The target is a MoaD/ThiS family protein.

Target sequence: MSSAKISTGPGEGDVTGPDAGAGVVLVRYWAAARAARGVAEERVEVPAEGVTISELLAGVTERGTPRLAAVVAICSVLLDETAVHGPDVRVALARPGSVVDLLPPFAGG

Starting minibinder sequence: QRELIRELRRLMRRAFRESPSPLEALDVFDELKRRAREYGLADEFEEAAEEIARALPTAENAREIRREVFRIMRKLARRLLAQ

A model of the two together, with the target as the first chain:
């Protein structure tokens, strides 16, 4: 005697809330950014569609100290080893599985 | 001074031979810059740091960053040995 689960089609609706494919982005801090954050890396939860770099960095600075926020503001950003410059931070997406590197300026004059 | 220059060259050879992650070169440079102040080489390393700082905003990827950092460090090492 077999018992099969009755399968119904997926529900209707455009729901952006619950996210079954959510995951993490790995944020890595280099040099002065590492010193400001106190750790070399951090796992950040993101929805399945990802977040923009701008949104990701806003979260990092919100959770951090004013010192970290100041350093992050002047970091160069790599998304999966590719640079994200200027206004591209507002559109480039960090998705689950991505690595974001924060590289502060090295001239400290 | 000679010891720091030898350490710089040793780290550069290791980085070249072992091909460490593109961003490890930045950490190596940052450590050497910190130590350079103890040996009276602060100006030389700060000049190199300014070159690196100018390259970061224009680099397209991590490999390009590594290439520029290595080029700048090699140039610095040659200059220090000429002293």

Every structure and every judgment of binding here is computed, not measured.

## Trial 1: positions 60, 61 and 65

Would the binder edits E60P, N61T and I65V make it bind any differently from the starting design, our first reference? Yes, far more weakly, the prediction says.

In the reference, binder E60 makes a backbone-to-backbone hydrogen bond with target A83, N61 skims the surface nearby, and I65 rests on target L78. The variant has no reliable bound arrangement. Proline lacks a backbone NH and restricts loop shape, so it may disrupt that pairing, though all three edits are suspects.

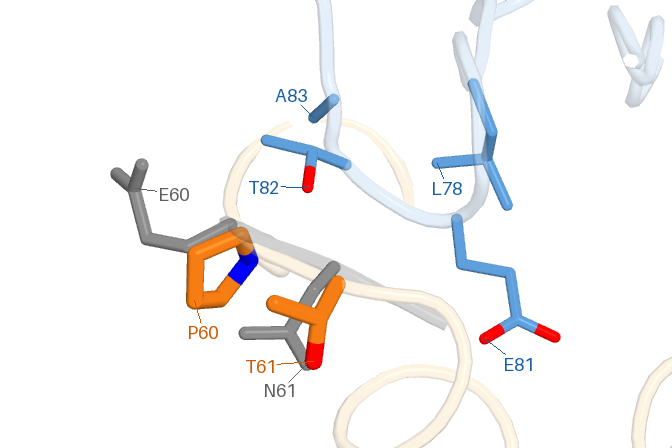
E60P and N61T, with old side chains in gray, new ones in orange, and target L78, E81, T82 and A83 in blue. Here and below, any dashes link polar atoms that lie close in one sampled model; the text follows the consensus of the predictions, so the two can differ.

## Trial 2: positions 46, 52, 56 and 60

Is the interaction likely to be reinforced by E46P, I52A, L56V and E60P? No, it is likely to be badly undermined.

Binder I52 and L56 both lie against target F106, and shortening them plausibly strips cover from that ring. P46 also puts a helix breaker into helix 3. The variant cannot be placed with confidence, so these reasons remain inferences.

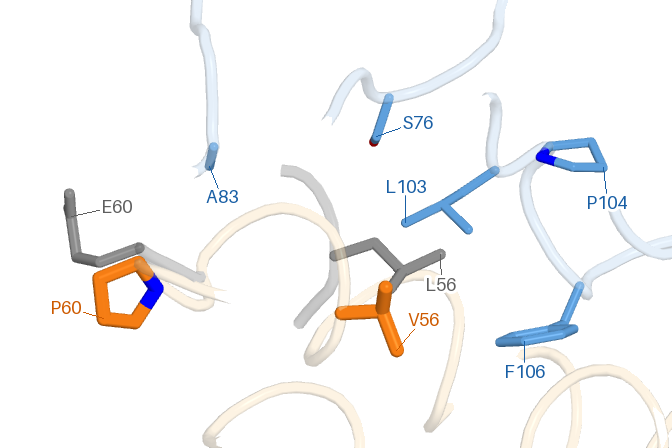
L56V and E60P beside target S76, A83, L103 and F106.

## Trial 3: positions 26, 49, 61 and 62

Does a variant with L26W, A49Y, N61Y and A62H stand to gain or lose affinity? It is predicted to lose a great deal.

Binder L26 meets target L103 and F106, while binder A49 and A62 sit against target A107 and E81, respectively. With rings at all four positions, no convincing complex forms, perhaps because these close approaches leave too little room.

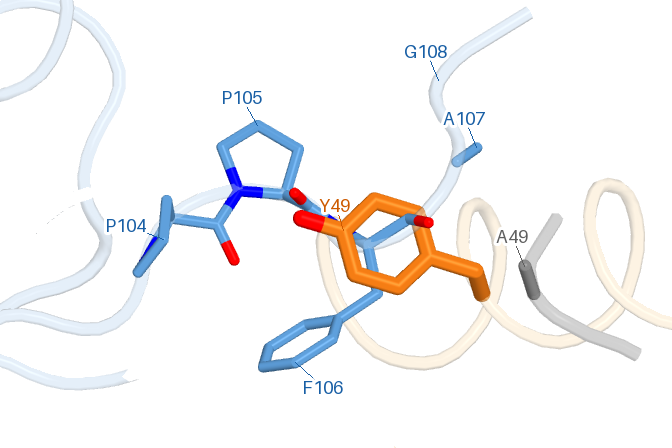
A49Y laid onto the reference pose, near target P105, F106 and A107.

## Trial 4: positions 24, 49, 50 and 62

A basic question: what do E24N, A49S, E50D and A62L do to affinity? They sharply reduce the predicted affinity.

Binder A49 and E50 normally touch target A107, and binder A62 pairs its backbone with that of target E81. A leucine could crowd that pairing, but the variant's position is too uncertain to tell.

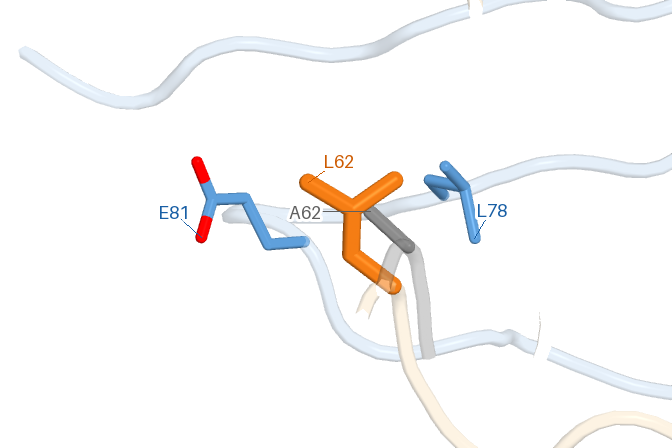
A62L next to target L78 and E81.

## Trial 5: positions 33, 46, 49 and 60

What is your verdict on K33E, E46L, A49L and E60A: tighter, looser or the same? Much looser, as modelled.

The side chains of binder K33 and E46 hydrogen bond to the target backbone at F106 and G108, respectively. Reversing one charge and making the other residue nonpolar would probably forfeit those bonds. No dependable fit emerges.

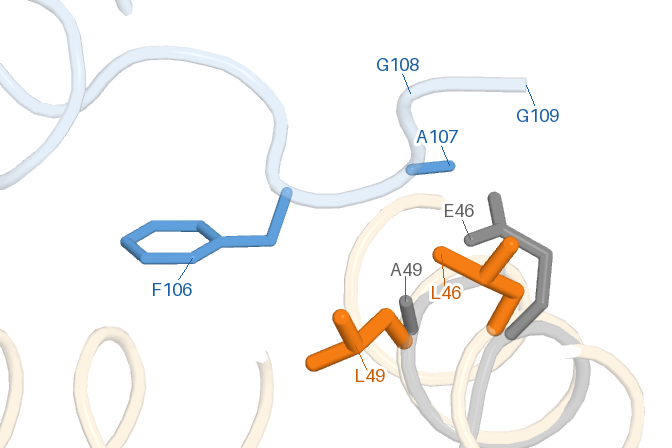
A49L and E46L overlaid on the reference pose, with target F106 through G109.

## Trial 6: positions 49, 56, 61 and 62

Does binding rise after A49E, L56M, N61V and A62V? No, predicted binding falls steeply.

Again the binder alanines facing target A107 and E81 both grow, and again the complex is unresolved. Glutamate brings charge to a close contact and valine branches right beside the backbone, either of which might spoil the fit.

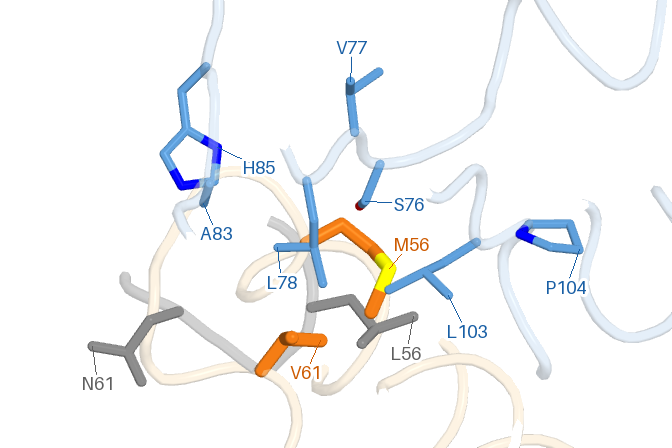
L56M and N61V on the reference pose, among target S76, L78, A83, H85 and L103.

## Trial 7: positions 23, 50, 53 and 62

Would L23V, E50L, A53L and A62V change how the binder holds the target? Yes, it is expected to hold far more weakly.

Binder L23 nestles among target W30, L78, D101 and L103, and a shorter valine may not span this largely hydrophobic patch. With no trustworthy placement for the variant, we cannot separate that from the other edits.

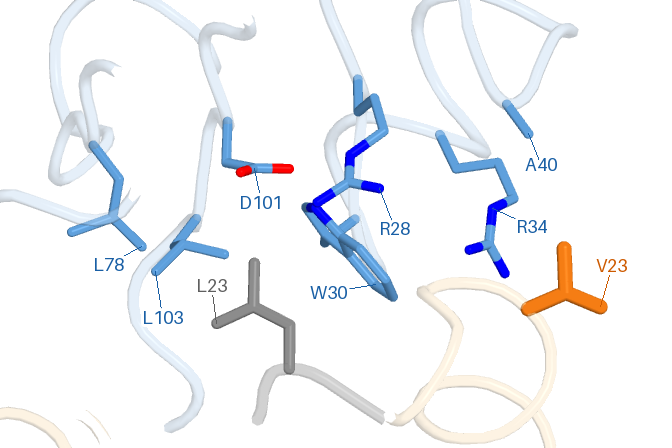
L23V set onto the reference pose, facing target W30, L78, D101 and L103.

## Trial 8: positions 26, 60 and 62

Are L26R, E60H and A62I likely to strengthen the interaction? No, they are predicted to weaken it severely.

Binder L26 offers a nonpolar surface to target L103 and F106. Arginine would bring a charge that neither can satisfy, and isoleucine might crowd target E81. The model finds no settled way to bind.

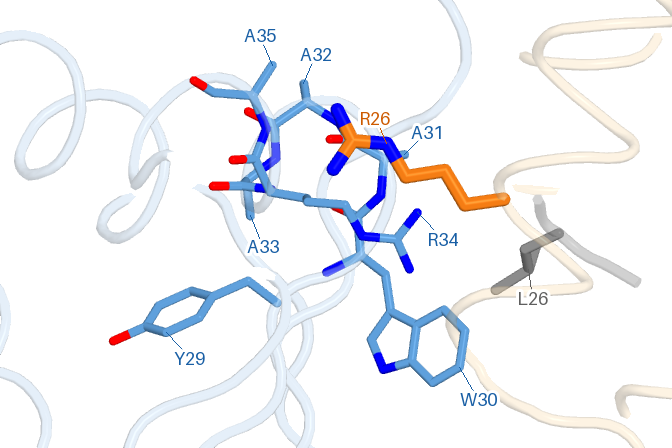
L26R superimposed on the reference pose, with target W30, A31 and R34.

## Trial 9: positions 24, 26 and 46

Should we expect a gain or a loss of affinity from E24D, L26R and E46I? We should expect a large loss.

Binder E24 only grazes target W30, so suspicion falls more on burying arginine and on losing the bond from binder E46 to target G108. The bound arrangement is again uncertain, this time with binder A62 intact.

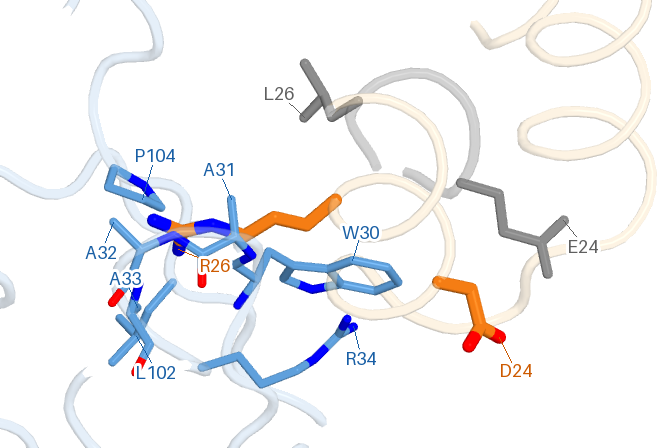
L26R and E24D on the reference pose, near target W30, A31, R34 and P104.

## Trial 10: positions 10, 53 and 57

Simply put, what do R10E, A53T and P57Q do to affinity? They raise the predicted affinity, and all three enter the new reference.

Binder A53 hardly reaches the target, whereas T53 touches target P105 and hydrogen bonds to the backbone of F106 and A107. A small hydroxyl side chain suits exposed backbone, making this the likeliest contributor, although it is not tested alone. Binder Q57 keeps the backbone bond to target H85, and position 10 has no lasting contact before or after. Elsewhere, binder E24, E46 and L56 gain packing against target W30, A107 and L103, respectively.

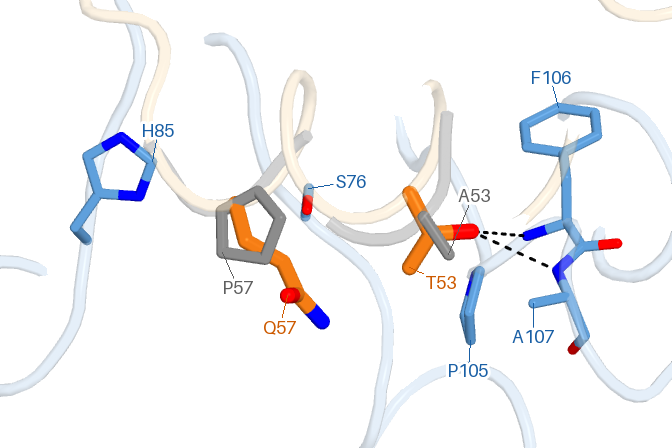
A53T and P57Q with target H85, P105, F106 and A107.

## Trial 11: positions 49, 52 and 61

Tighter, looser or unchanged with A49V, I52A and N61T? Far looser than the new reference, by prediction.

Binder A49 and I52 both contact target F106 in the reference. Enlarging one while trimming the other may misshape the ring's seat, and the variant finds no credible position.

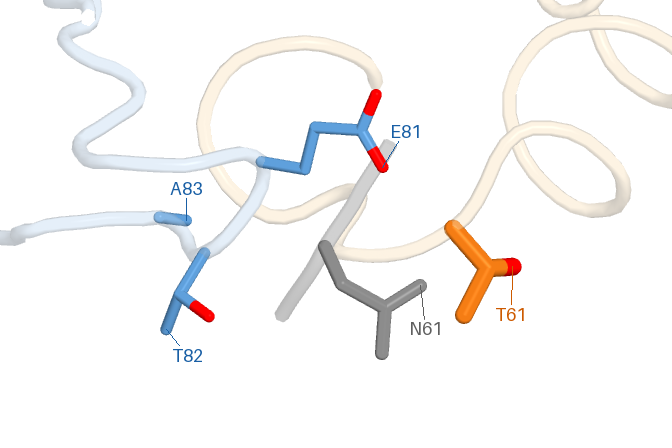
N61T laid over the reference pose, beside target E81, T82 and A83.

## Trial 12: positions 46, 53 and 61

Does binding go up with E46V, T53I and N61T? No, computed binding drops a long way.

Isoleucine lacks the hydroxyl with which binder T53 bonds to target F106 and A107, and valine cannot reproduce the bond from binder E46 to target G108. Lost polar contacts are a reasonable guess, since the new complex is too doubtful to inspect.

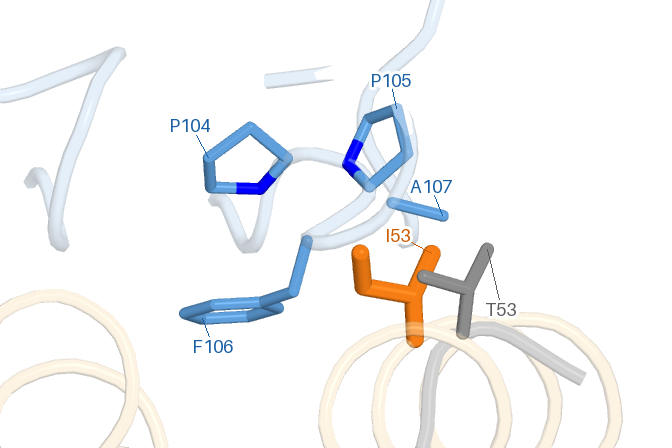
T53I on the reference pose, against target P104 through A107.

## Trial 13: positions 27, 46, 58 and 62

Would D27L, E46L, T58N and A62W leave binding any different from the reference? Yes, it is predicted to be much weaker.

Binder D27 lies on target W30, bonds to the backbone of A31 and forms a salt bridge with R34. Leucine could preserve only the packing, while tryptophan at binder position 62 probably needs more space than target E81 allows. No clear binding mode remains.

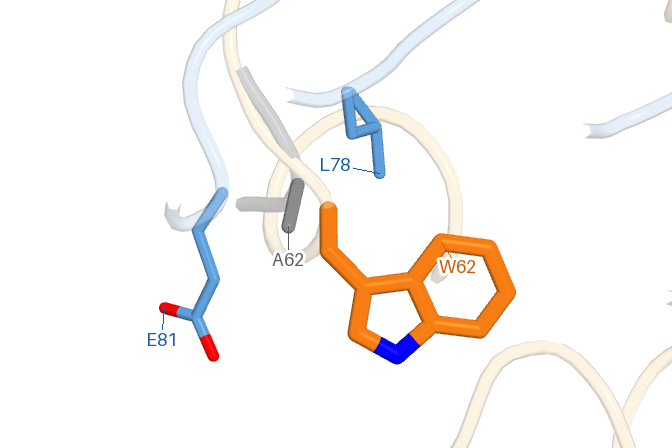
A62W overlaid on the reference pose, by target L78 and E81.

## Trial 14: positions 26, 53, 57 and 61

Is the interaction likely to be reinforced by L26F, T53V, Q57S and N61Y? No, it is likely to be greatly undermined.

Valine resembles binder T53 in shape but its side chain cannot hydrogen bond to the target backbone. Phenylalanine may also crowd target F106 where binder L26 fits. The variant docks unconvincingly, and no edit can be singled out.

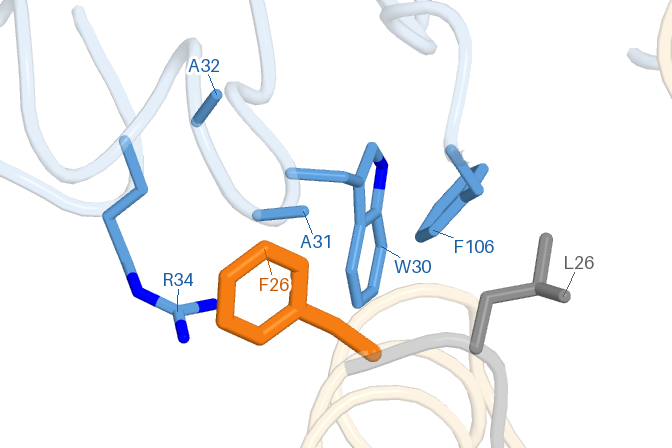
L26F placed on the reference pose, with target W30, A31 and F106.

## Trial 15: positions 27, 33, 45 and 50

Will D27N, K33N, F45L and E50R gain or lose affinity? They are predicted to gain it, and all four are carried into the reference.

Binder N27 keeps the packing on target W30 and the bond to A31, but gives up the salt bridge with R34. Binder N33, like the lysine it replaces, only brushes target F106. Binder R50 has less contact with target A107 than E50 had, and position 45 makes no stable contact.

Binder F29 now presses on target F106, while binder E24 loses its packing on target W30 and binder E46 its hold on target A107 and G108. Better enclosure of the ring may outweigh those losses, but the contacts do not fully explain the gain.

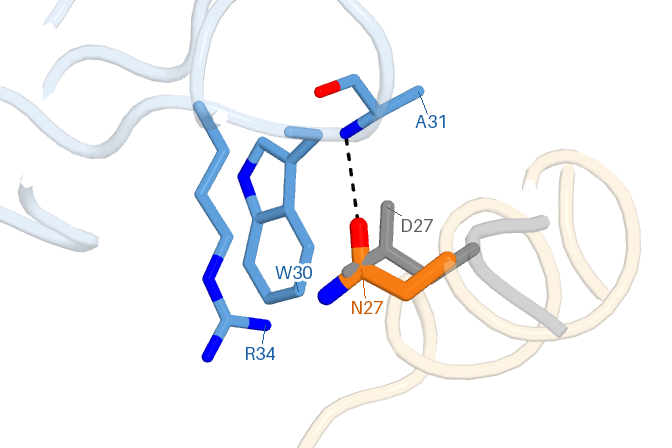
D27N with target W30, A31 and R34.

## Trial 16: positions 21, 27, 30 and 65

How would you call S21Y, N27S, D30Q and I65L: tighter, looser or the same? Much looser, in the prediction.

Binder S27 loses the packing on target W30 and the bond to A31. Binder Q30 keeps target A31 but loses F106, binder L65 leaves target L78, and binder Y21 makes only glancing contact. Gains from binder E24 on target W30, and binder R37 on target G108 and G109, apparently cannot compensate.

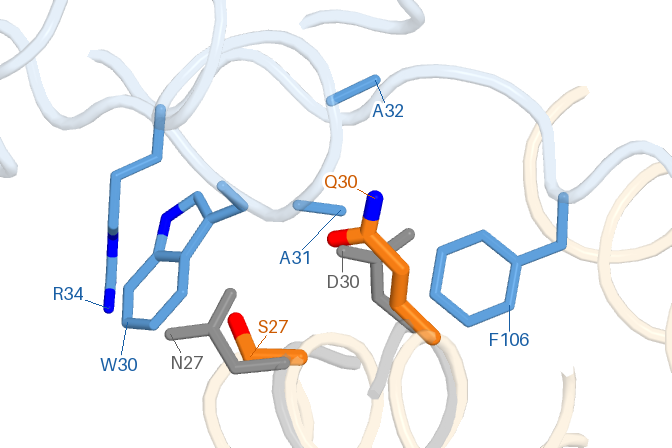
D30Q and N27S near target W30, A31, R34 and F106.

## Trial 17: positions 42, 49 and 61

Does binding rise after A42G, A49V and N61T? No, modelled binding falls, though less steeply than in the previous trial.

Binder V49 still touches target F106, and T61 remains peripheral. However, binder T53 loses its bond to the target's F106 backbone, even as binder L26 gains packing on target L103 and binder N33 a bond to target A107. Valine may nudge the fit, or glycine, away from the interface, may loosen helix 3.

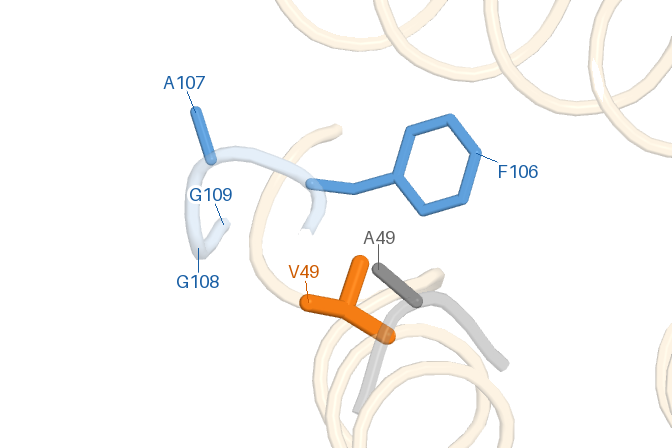
A49V beside target F106 through G109.

## Trial 18: positions 26, 27, 30 and 65

Would L26M, N27Y, D30Y and I65Y make any difference to binding? Yes, it is computed to be far weaker.

Binder N27 and D30 fit against target A31, binder L26 against target F106, and binder I65 against target L78. Three tyrosines may overfill sites that are already occupied, which would account for the lack of a well-defined complex.

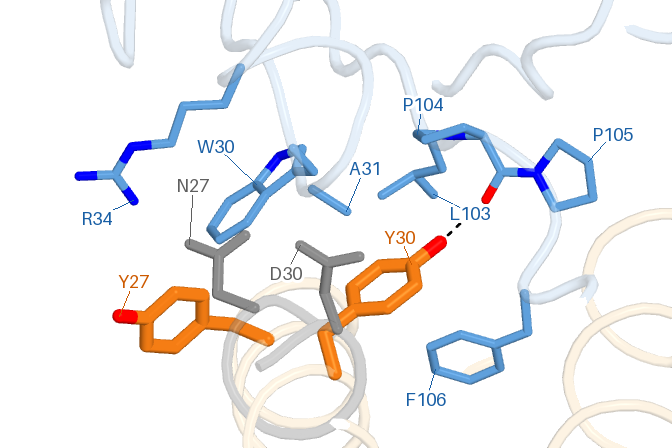
D30Y and N27Y with target W30, A31, R34 and F106.

## Trial 19: positions 24, 27, 52 and 65

Are E24L, N27R, I52H and I65M likely to reinforce the interaction? No, they are expected to undermine it heavily.

Histidine puts a polar ring where binder I52 covers target F106, and arginine replaces binder N27 near the positive charge of target R34. Both look unfavorable, although the variant's placement is too unsure to confirm either.

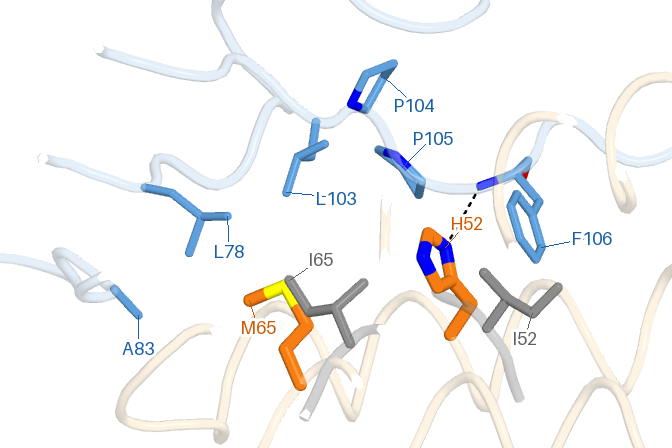
I52H and I65M near target L78, L103 and F106.

## The final design

The best design is the reference from trial 15, carrying R10E, D27N, K33N, F45L, E50R, A53T and P57Q. It has a confidently modelled interface and is predicted to bind far better than the start.

Final sequence: QRELIRELRELMRRAFRESPSPLEALNVFDELNRRAREYGLADELEEAAREITRALQTAENAREIRREVFRIMRKLARRLLAQ

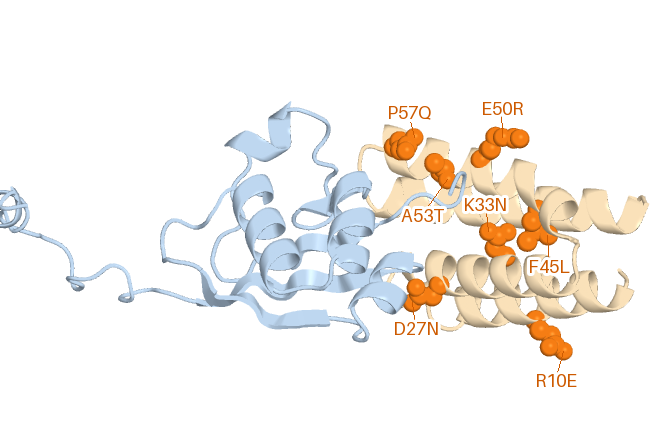
The final complex, with the target pale blue, the binder pale orange and side chains that differ from the start as orange spheres.

So what does this target want? The predictions favor a snug, mostly nonpolar seat for target F106, formed by binder L26, F29, D30, A49, I52 and L56. They also favor aliphatic side chains at binder L23, against target W30, L78 and L103, and at binder I65, against target L78.

For polar contacts, they favor compact side chains that reach the target's backbone: binder T53 to F106 and A107, and binder N27 to A31. The salt bridge to target R34 appears dispensable. The backbone of binder A59, E60 and A62 bonds to target H85, A83 and E81, respectively, so that stretch seems best left in shape.

The predictions disfavor larger residues at binder positions 49 and 62, charge or rings at 26, shrinking 52, nonpolar replacements for T53, and proline at 46 or 60. Because every edit comes in a group, each of these preferences is an inference from combinations.